# A nanobody against a Ralstonia cyclophilin-like protein

The target is a cyclophilin-like fold protein from Ralstonia, possibly one domain of a longer chain. Its site combines strands with neighboring loops and presents charged, aliphatic and aromatic side chains.

Target sequence: MKIRFRFPADEFIATLVDQPAAYELVAMLPLRLEVSDFASAEKIAYLPNKLNVDSAPAGTDAVVGDLAYYAPWGNLALFYKNAPYAPGLVHLGRIDGAIGTLGQQREGVVTVELIAE

Starting nanobody: QVQLQQSGGGLVQAGGSLRLSCAASGRTDSIKATGWFRQAPGKEREFVGGIRWLVGETTYADSVRGRFTISRDDAKATVYLQMNSLKPEDTAVYYCATATKPGPLELNPDYDIWGQGTQVTVSS

Modelled complex:
């Protein structure tokens, strides 16, 4: 499964992992979300509903290009810098190819949609 | 810098409806979200629902989902809480609050400006 994050100036395609939380995210799509920058390392957007993460590992680290969900706050995160292990961080997938201008994207509206095959 | 004025509320029979208003003034262009909270006597304040101003996304506590609706009038910088199918357990003082920084609607520690509170009483 692939999803598209469309910013005003660029878009990023992510490939999702085969896990229950990723399927729940897909079931919410399409979404219009407010994206913001966090810690100069990630673009984040809060989901309208929390994902069920009962089947996920207790936490994970993240590397550049990762798409994750932070369960305590209910947000997606697209990483443009590495991050250490965080409890409650759930890996959902990765941006295909280079991250390009992700770190430079302005705060504002992002649309998230499933890419049909 | 932001001020909130609440209105609406009052006494209503179970099954009835009320509409609360939360009018913002001042630097309203800085507002990212409005949250509604309520506090019944002897209980802790609890989240009711919230709205993100830019995208209009709403989130509701499970106890009110399907009965309460939040909307915003951009021109008046006013957020509304429409409460339908009211129950006696909805009796509380209702507060609106605004955040100027991103965060989760129900747990945002940056709700730093609060309205004065509005009593809602639902009789059985």

All structures and binding outcomes here were computed, not measured. Numbering runs sequentially along each chain rather than by an antibody scheme, and every mutation belongs to the nanobody.

Initially, the nanobody's K32 in CDR1 and E106 in CDR3 formed salt bridges with the target's E34 and K50, respectively. CDR2 and three CDR3 prolines supplied the packing.

## CDR2 and the flanking salt bridges

When E to S at position 57 and T to S at position 59 were applied, predicted binding strengthened. E57 had rested against the target's P48, which T59 only grazed, and neither serine kept a steady contact. The contacts did not explain the gain, but this variant became the current lead.

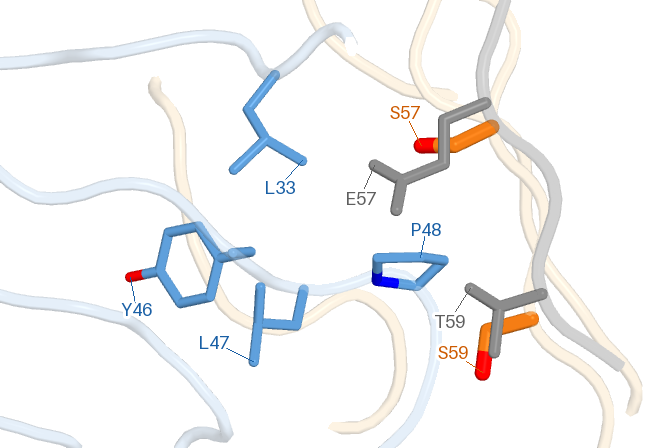
Serines at 57 and 59 near the target's Y46 and P48, with old side chains gray, new ones orange and target residues blue. Here and below, any dashes link polar atoms that lie close in one sampled model; only those that persist from model to model count as bonds in the text.

L to F at position 54 with V to P at position 55 was predicted to be highly unfavorable. L54 had packed against the target's E34, G108 and V109, and V55 against its R32, L33 and E34. The variant could not be placed reliably. A bulky ring or proline's backbone constraint may have spoiled the fit.

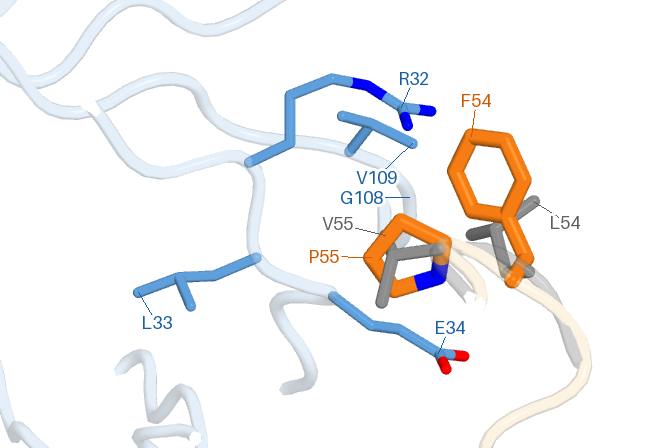
F54 and P55 laid onto the earlier pose, near the target's E34 and V109.

With R to F at position 52 and L to Y at position 54, the target was expected to be held far more weakly. R52 had lain against the target's Y46, and no dependable pose survived. Rigid rings may have been poor substitutes for flexible arginine and compact leucine.

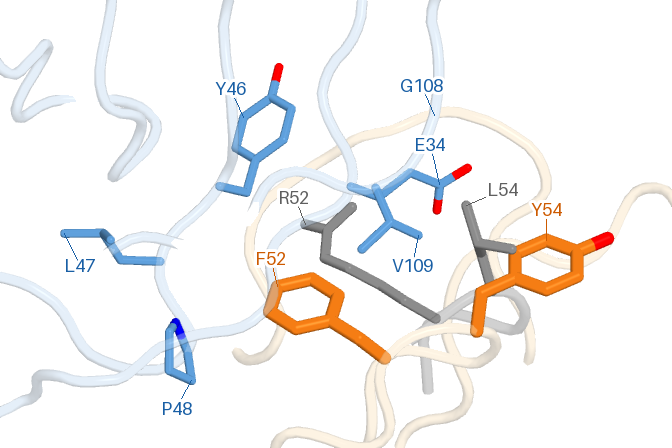
F52 and Y54 with the target's E34, Y46 and V109.

When K to Y at position 32 and E to W at position 106 were applied, predicted binding weakened sharply. The pair removed the charges that had met the target's E34 and K50, and the pose became uncertain. Lost charge pairing and added bulk were both plausible causes.

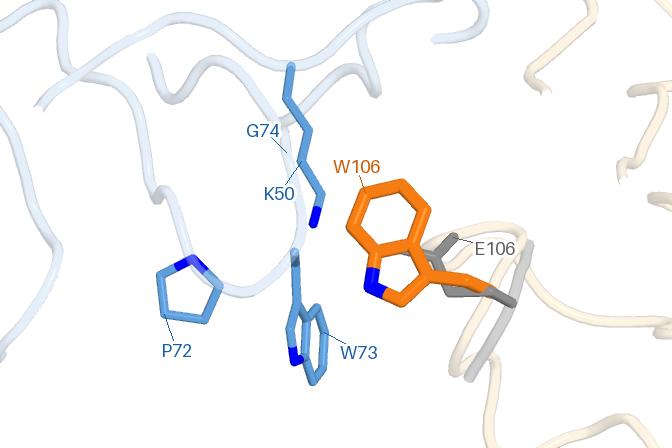
W106 with the target's K50 and W73.

## CDR3 and the strand contacts

P to I at position 102 with G to P at position 103 was computed to be unfavorable. P102 had packed on the target's S36, while G103 brushed its Y46. No convincing pose emerged, perhaps because shifting the proline changed the turn of the loop.

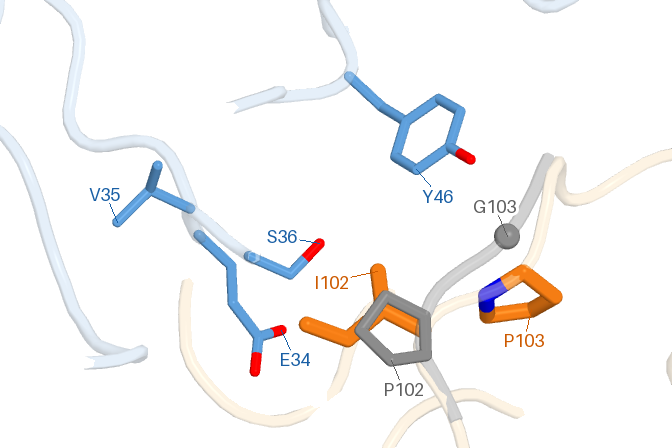
I102 and P103 with the target's S36 and Y46.

With P to Y at position 102 and P to W at position 104, a much weaker hold was predicted. P104 had nestled against the target's Y46 and W73, as proline rings often do with aromatics. Two large replacements may have crowded the site, although the pose was too doubtful to tell.

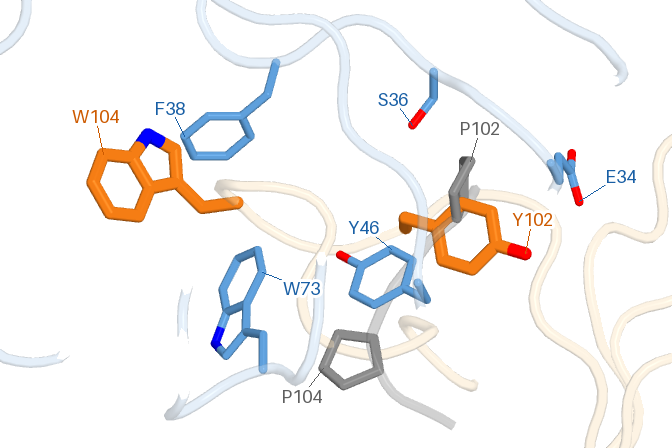
Y102 and W104 laid onto the earlier pose, near the target's S36, Y46 and W73.

When L to N at position 54, V to I at position 55 and P to L at position 104 were combined, modelled binding fell steeply. No reliable pose remained. Polar asparagine may have suited the target's V109 poorly, but either other mutation could also have disturbed the packing.

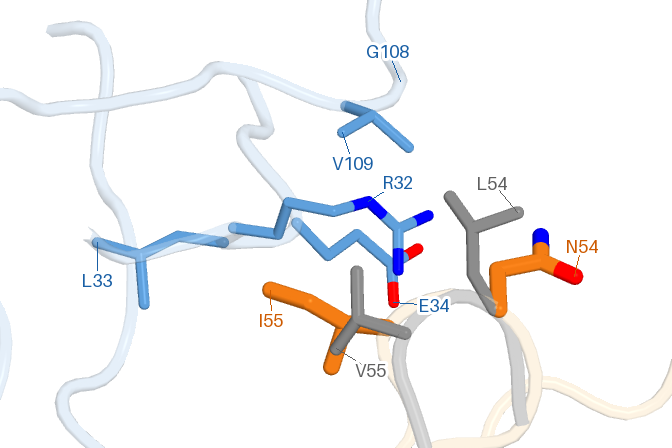
N54 and I55 laid onto the earlier pose, near the target's L33 and V109.

L to I at position 54, V to T at position 55 and D to L at position 112 were together predicted to be very unfavorable, and the placement became uncertain. D112 had made no steady target contact. The other two mutations preserved size but altered branching or polarity, suggesting a demanding fit along the target's strands.

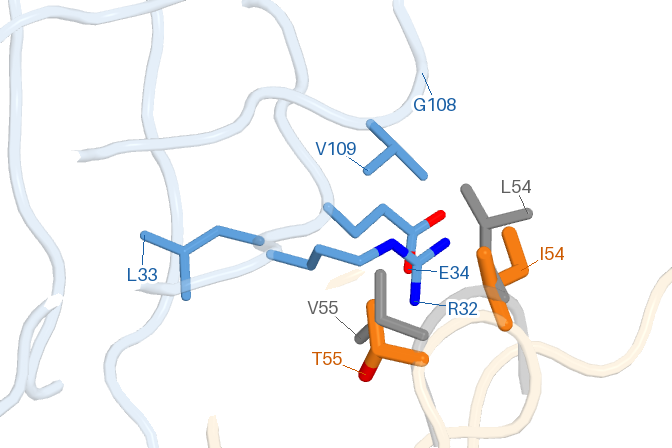
I54 and T55 with the target's R32, E34 and V109.

## Around the target's P48, E34 and Y46

With K to S at position 32, S to L at position 57 and L to I at position 107, the target was expected to be held more tightly. L57 restored packing on the target's P48, a natural nonpolar partner. S32 gave up the salt bridge, and I107, like L107, lacked steady contact.

Elsewhere, V55 reached the target's V109, S59 hydrogen-bonded to the backbone of its P48, and framework R65 hydrogen-bonded to its N49. These gains may have outweighed the lost bridge, and all three mutations entered the current lead.

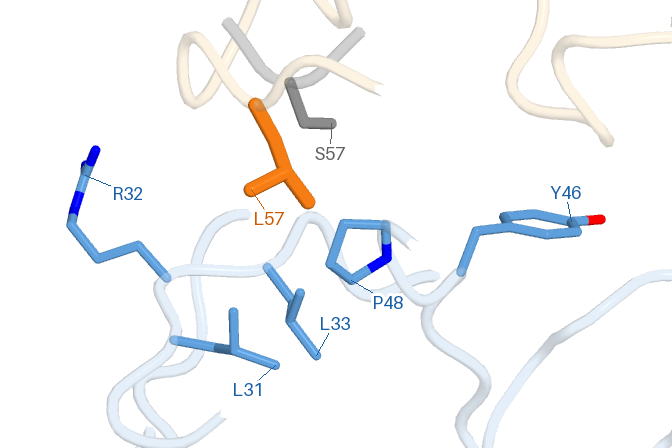
L57 with the target's L33, Y46 and P48.

When S to I at position 59 and G to M at position 103 were applied, predicted binding dropped markedly, with no trustworthy pose. Isoleucine lacked a hydroxyl to offer the target's P48 backbone, and methionine added bulk where glycine had skimmed its Y46.

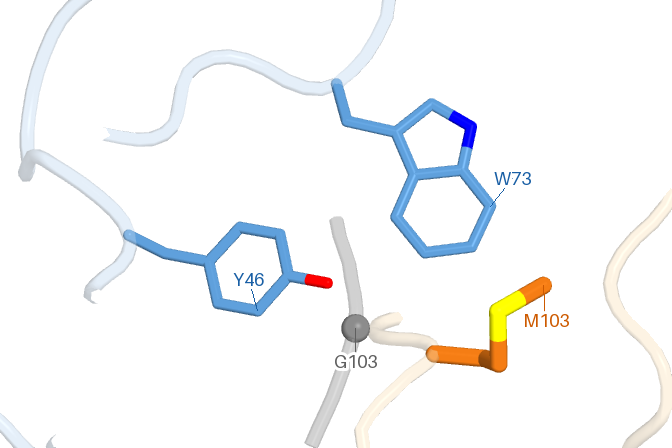
M103 laid onto the earlier pose, near the target's Y46 and W73.

S to N at position 32 with R to D at position 52 was computed to be strongly unfavorable, leaving the pose unresolved. S32 had only grazed the target's E34. Short, acidic aspartate probably could not reproduce arginine's packing on the target's Y46, though it was not tested alone.

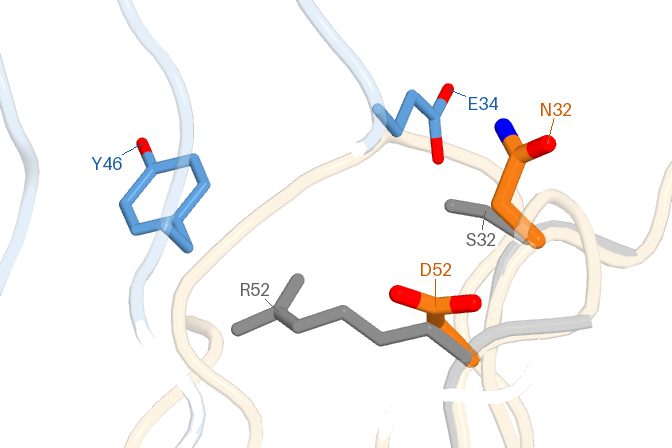
N32 and D52 laid onto the earlier pose, near the target's E34 and Y46.

With S to A at position 32 and S to Y at position 59, a far looser hold was predicted. A32 lost the faint contact with the target's E34. Y59 traded a hydrogen bond for glancing contacts with the target's P48, N49 and K50, and V55 slipped off its V109. The large ring may have displaced CDR2.

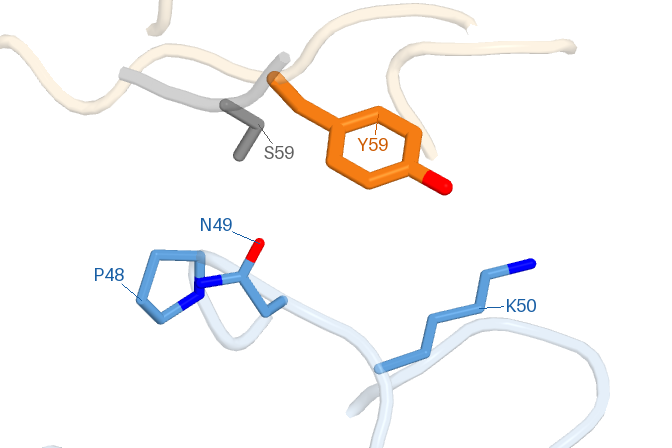
Y59 with the target's P48, N49 and K50.

When R to D at position 52, V to M at position 55 and P to G at position 104 were applied, predicted binding weakened greatly. The variant had no credible pose. Two side chains that had packed on the target's Y46 were replaced at once, and methionine may have been too long for valine's place.

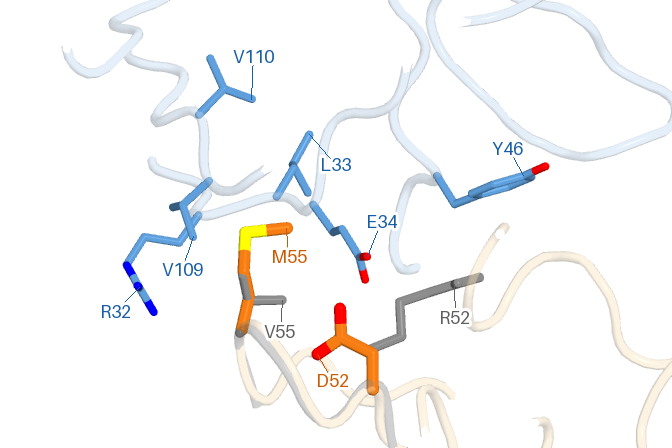
D52 and M55 laid onto the earlier pose, near the target's L33, Y46 and V109.

S to T at position 59, G to S at position 103 and P to W at position 104 were jointly predicted to be highly unfavorable. Threonine kept a hydroxyl, yet the pose became unreliable. Lost glycine flexibility or crowding against the target's Y46 and W73 may have contributed.

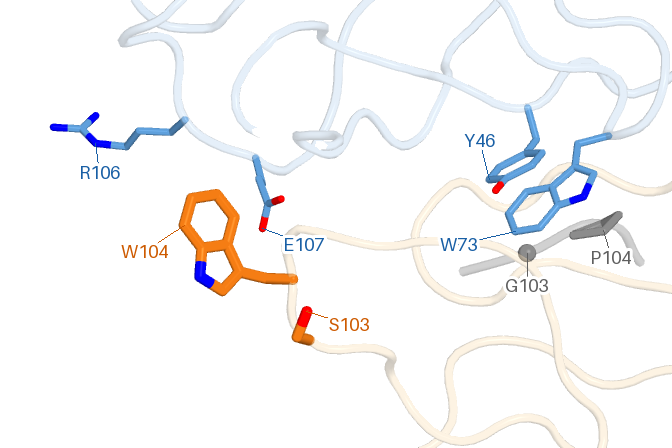
S103 and W104 laid onto the earlier pose, near the target's Y46 and W73.

With S to K at position 32 and P to H at position 102, a tighter hold was expected. K32 restored the salt bridge to the target's E34. P102 had by then packed only on that glutamate, whereas H102 packed against the target's E34, V35, S36 and Y46 and hydrogen-bonded to its S36 and E34 backbone. A compact ring able to donate and accept hydrogen bonds seemed to suit this strand. Both mutations joined the current lead, their contributions unseparated.

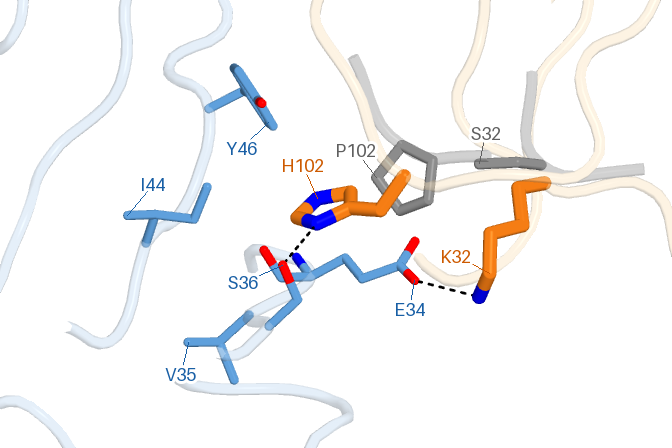
K32 and H102 with the target's E34, S36 and Y46.

When L to Q at position 54, H to Y at position 102 and P to T at position 104 were applied, modelled binding declined sharply and no pose was secure. Two nonpolar packing residues had become polar, and tyrosine probably could not match histidine's hydrogen-bond geometry on the target's E34 and S36.

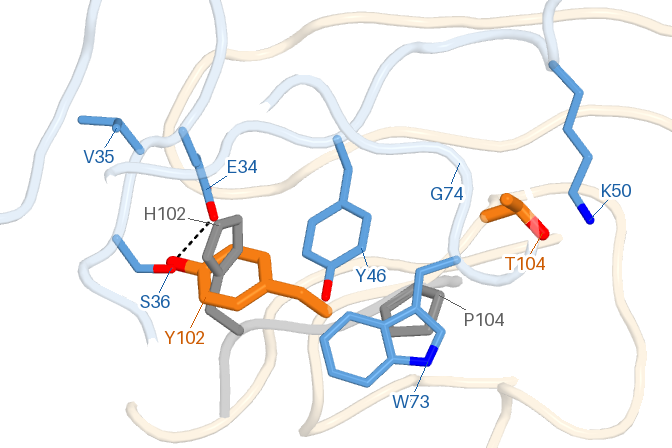
Y102 and T104 with the target's S36, Y46 and W73.

## The assembled interface

The best design came from step 15 and was predicted to bind far better than the start, with a moderately confident interface. It differed by E to L at position 57, T to S at position 59, P to H at position 102 and L to I at position 107. I107 now packed on the target's W73.

Final nanobody: QVQLQQSGGGLVQAGGSLRLSCAASGRTDSIKATGWFRQAPGKEREFVGGIRWLVGLTSYADSVRGRFTISRDDAKATVYLQMNSLKPEDTAVYYCATATKHGPLEINPDYDIWGQGTQVTVSS

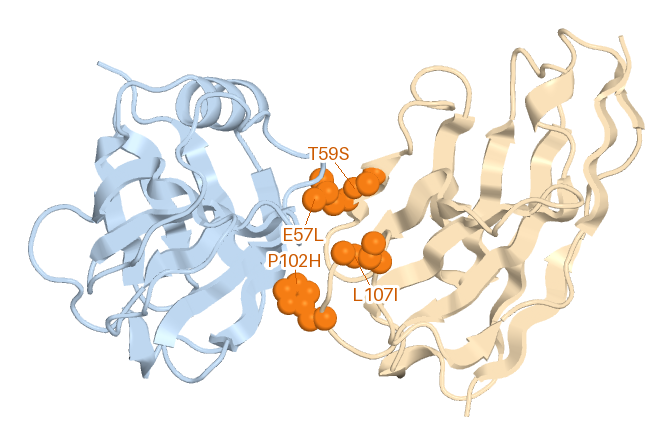
The whole final complex, with the target pale blue, the nanobody pale orange and side chains that differ from the start as orange spheres.

The predictions favored compact aliphatic side chains, L54, V55 and L57, against the target's V109, L33 and P48. They favored hydrogen bonds from H102 to the target's E34 and S36, from small S59 to its P48 backbone, and from R65 to its N49. R52, P104 and I107 covered the target's aromatic Y46 and W73. K32 and E106 complemented its E34 and K50, although the bridge from K32 was dispensable in one improved design.

The predictions disfavored every variant that introduced F, Y or W, or that replaced R52, L54, V55, G103 or P104. Because mutations always came in groups, these are cautions about combinations rather than verdicts on single residues.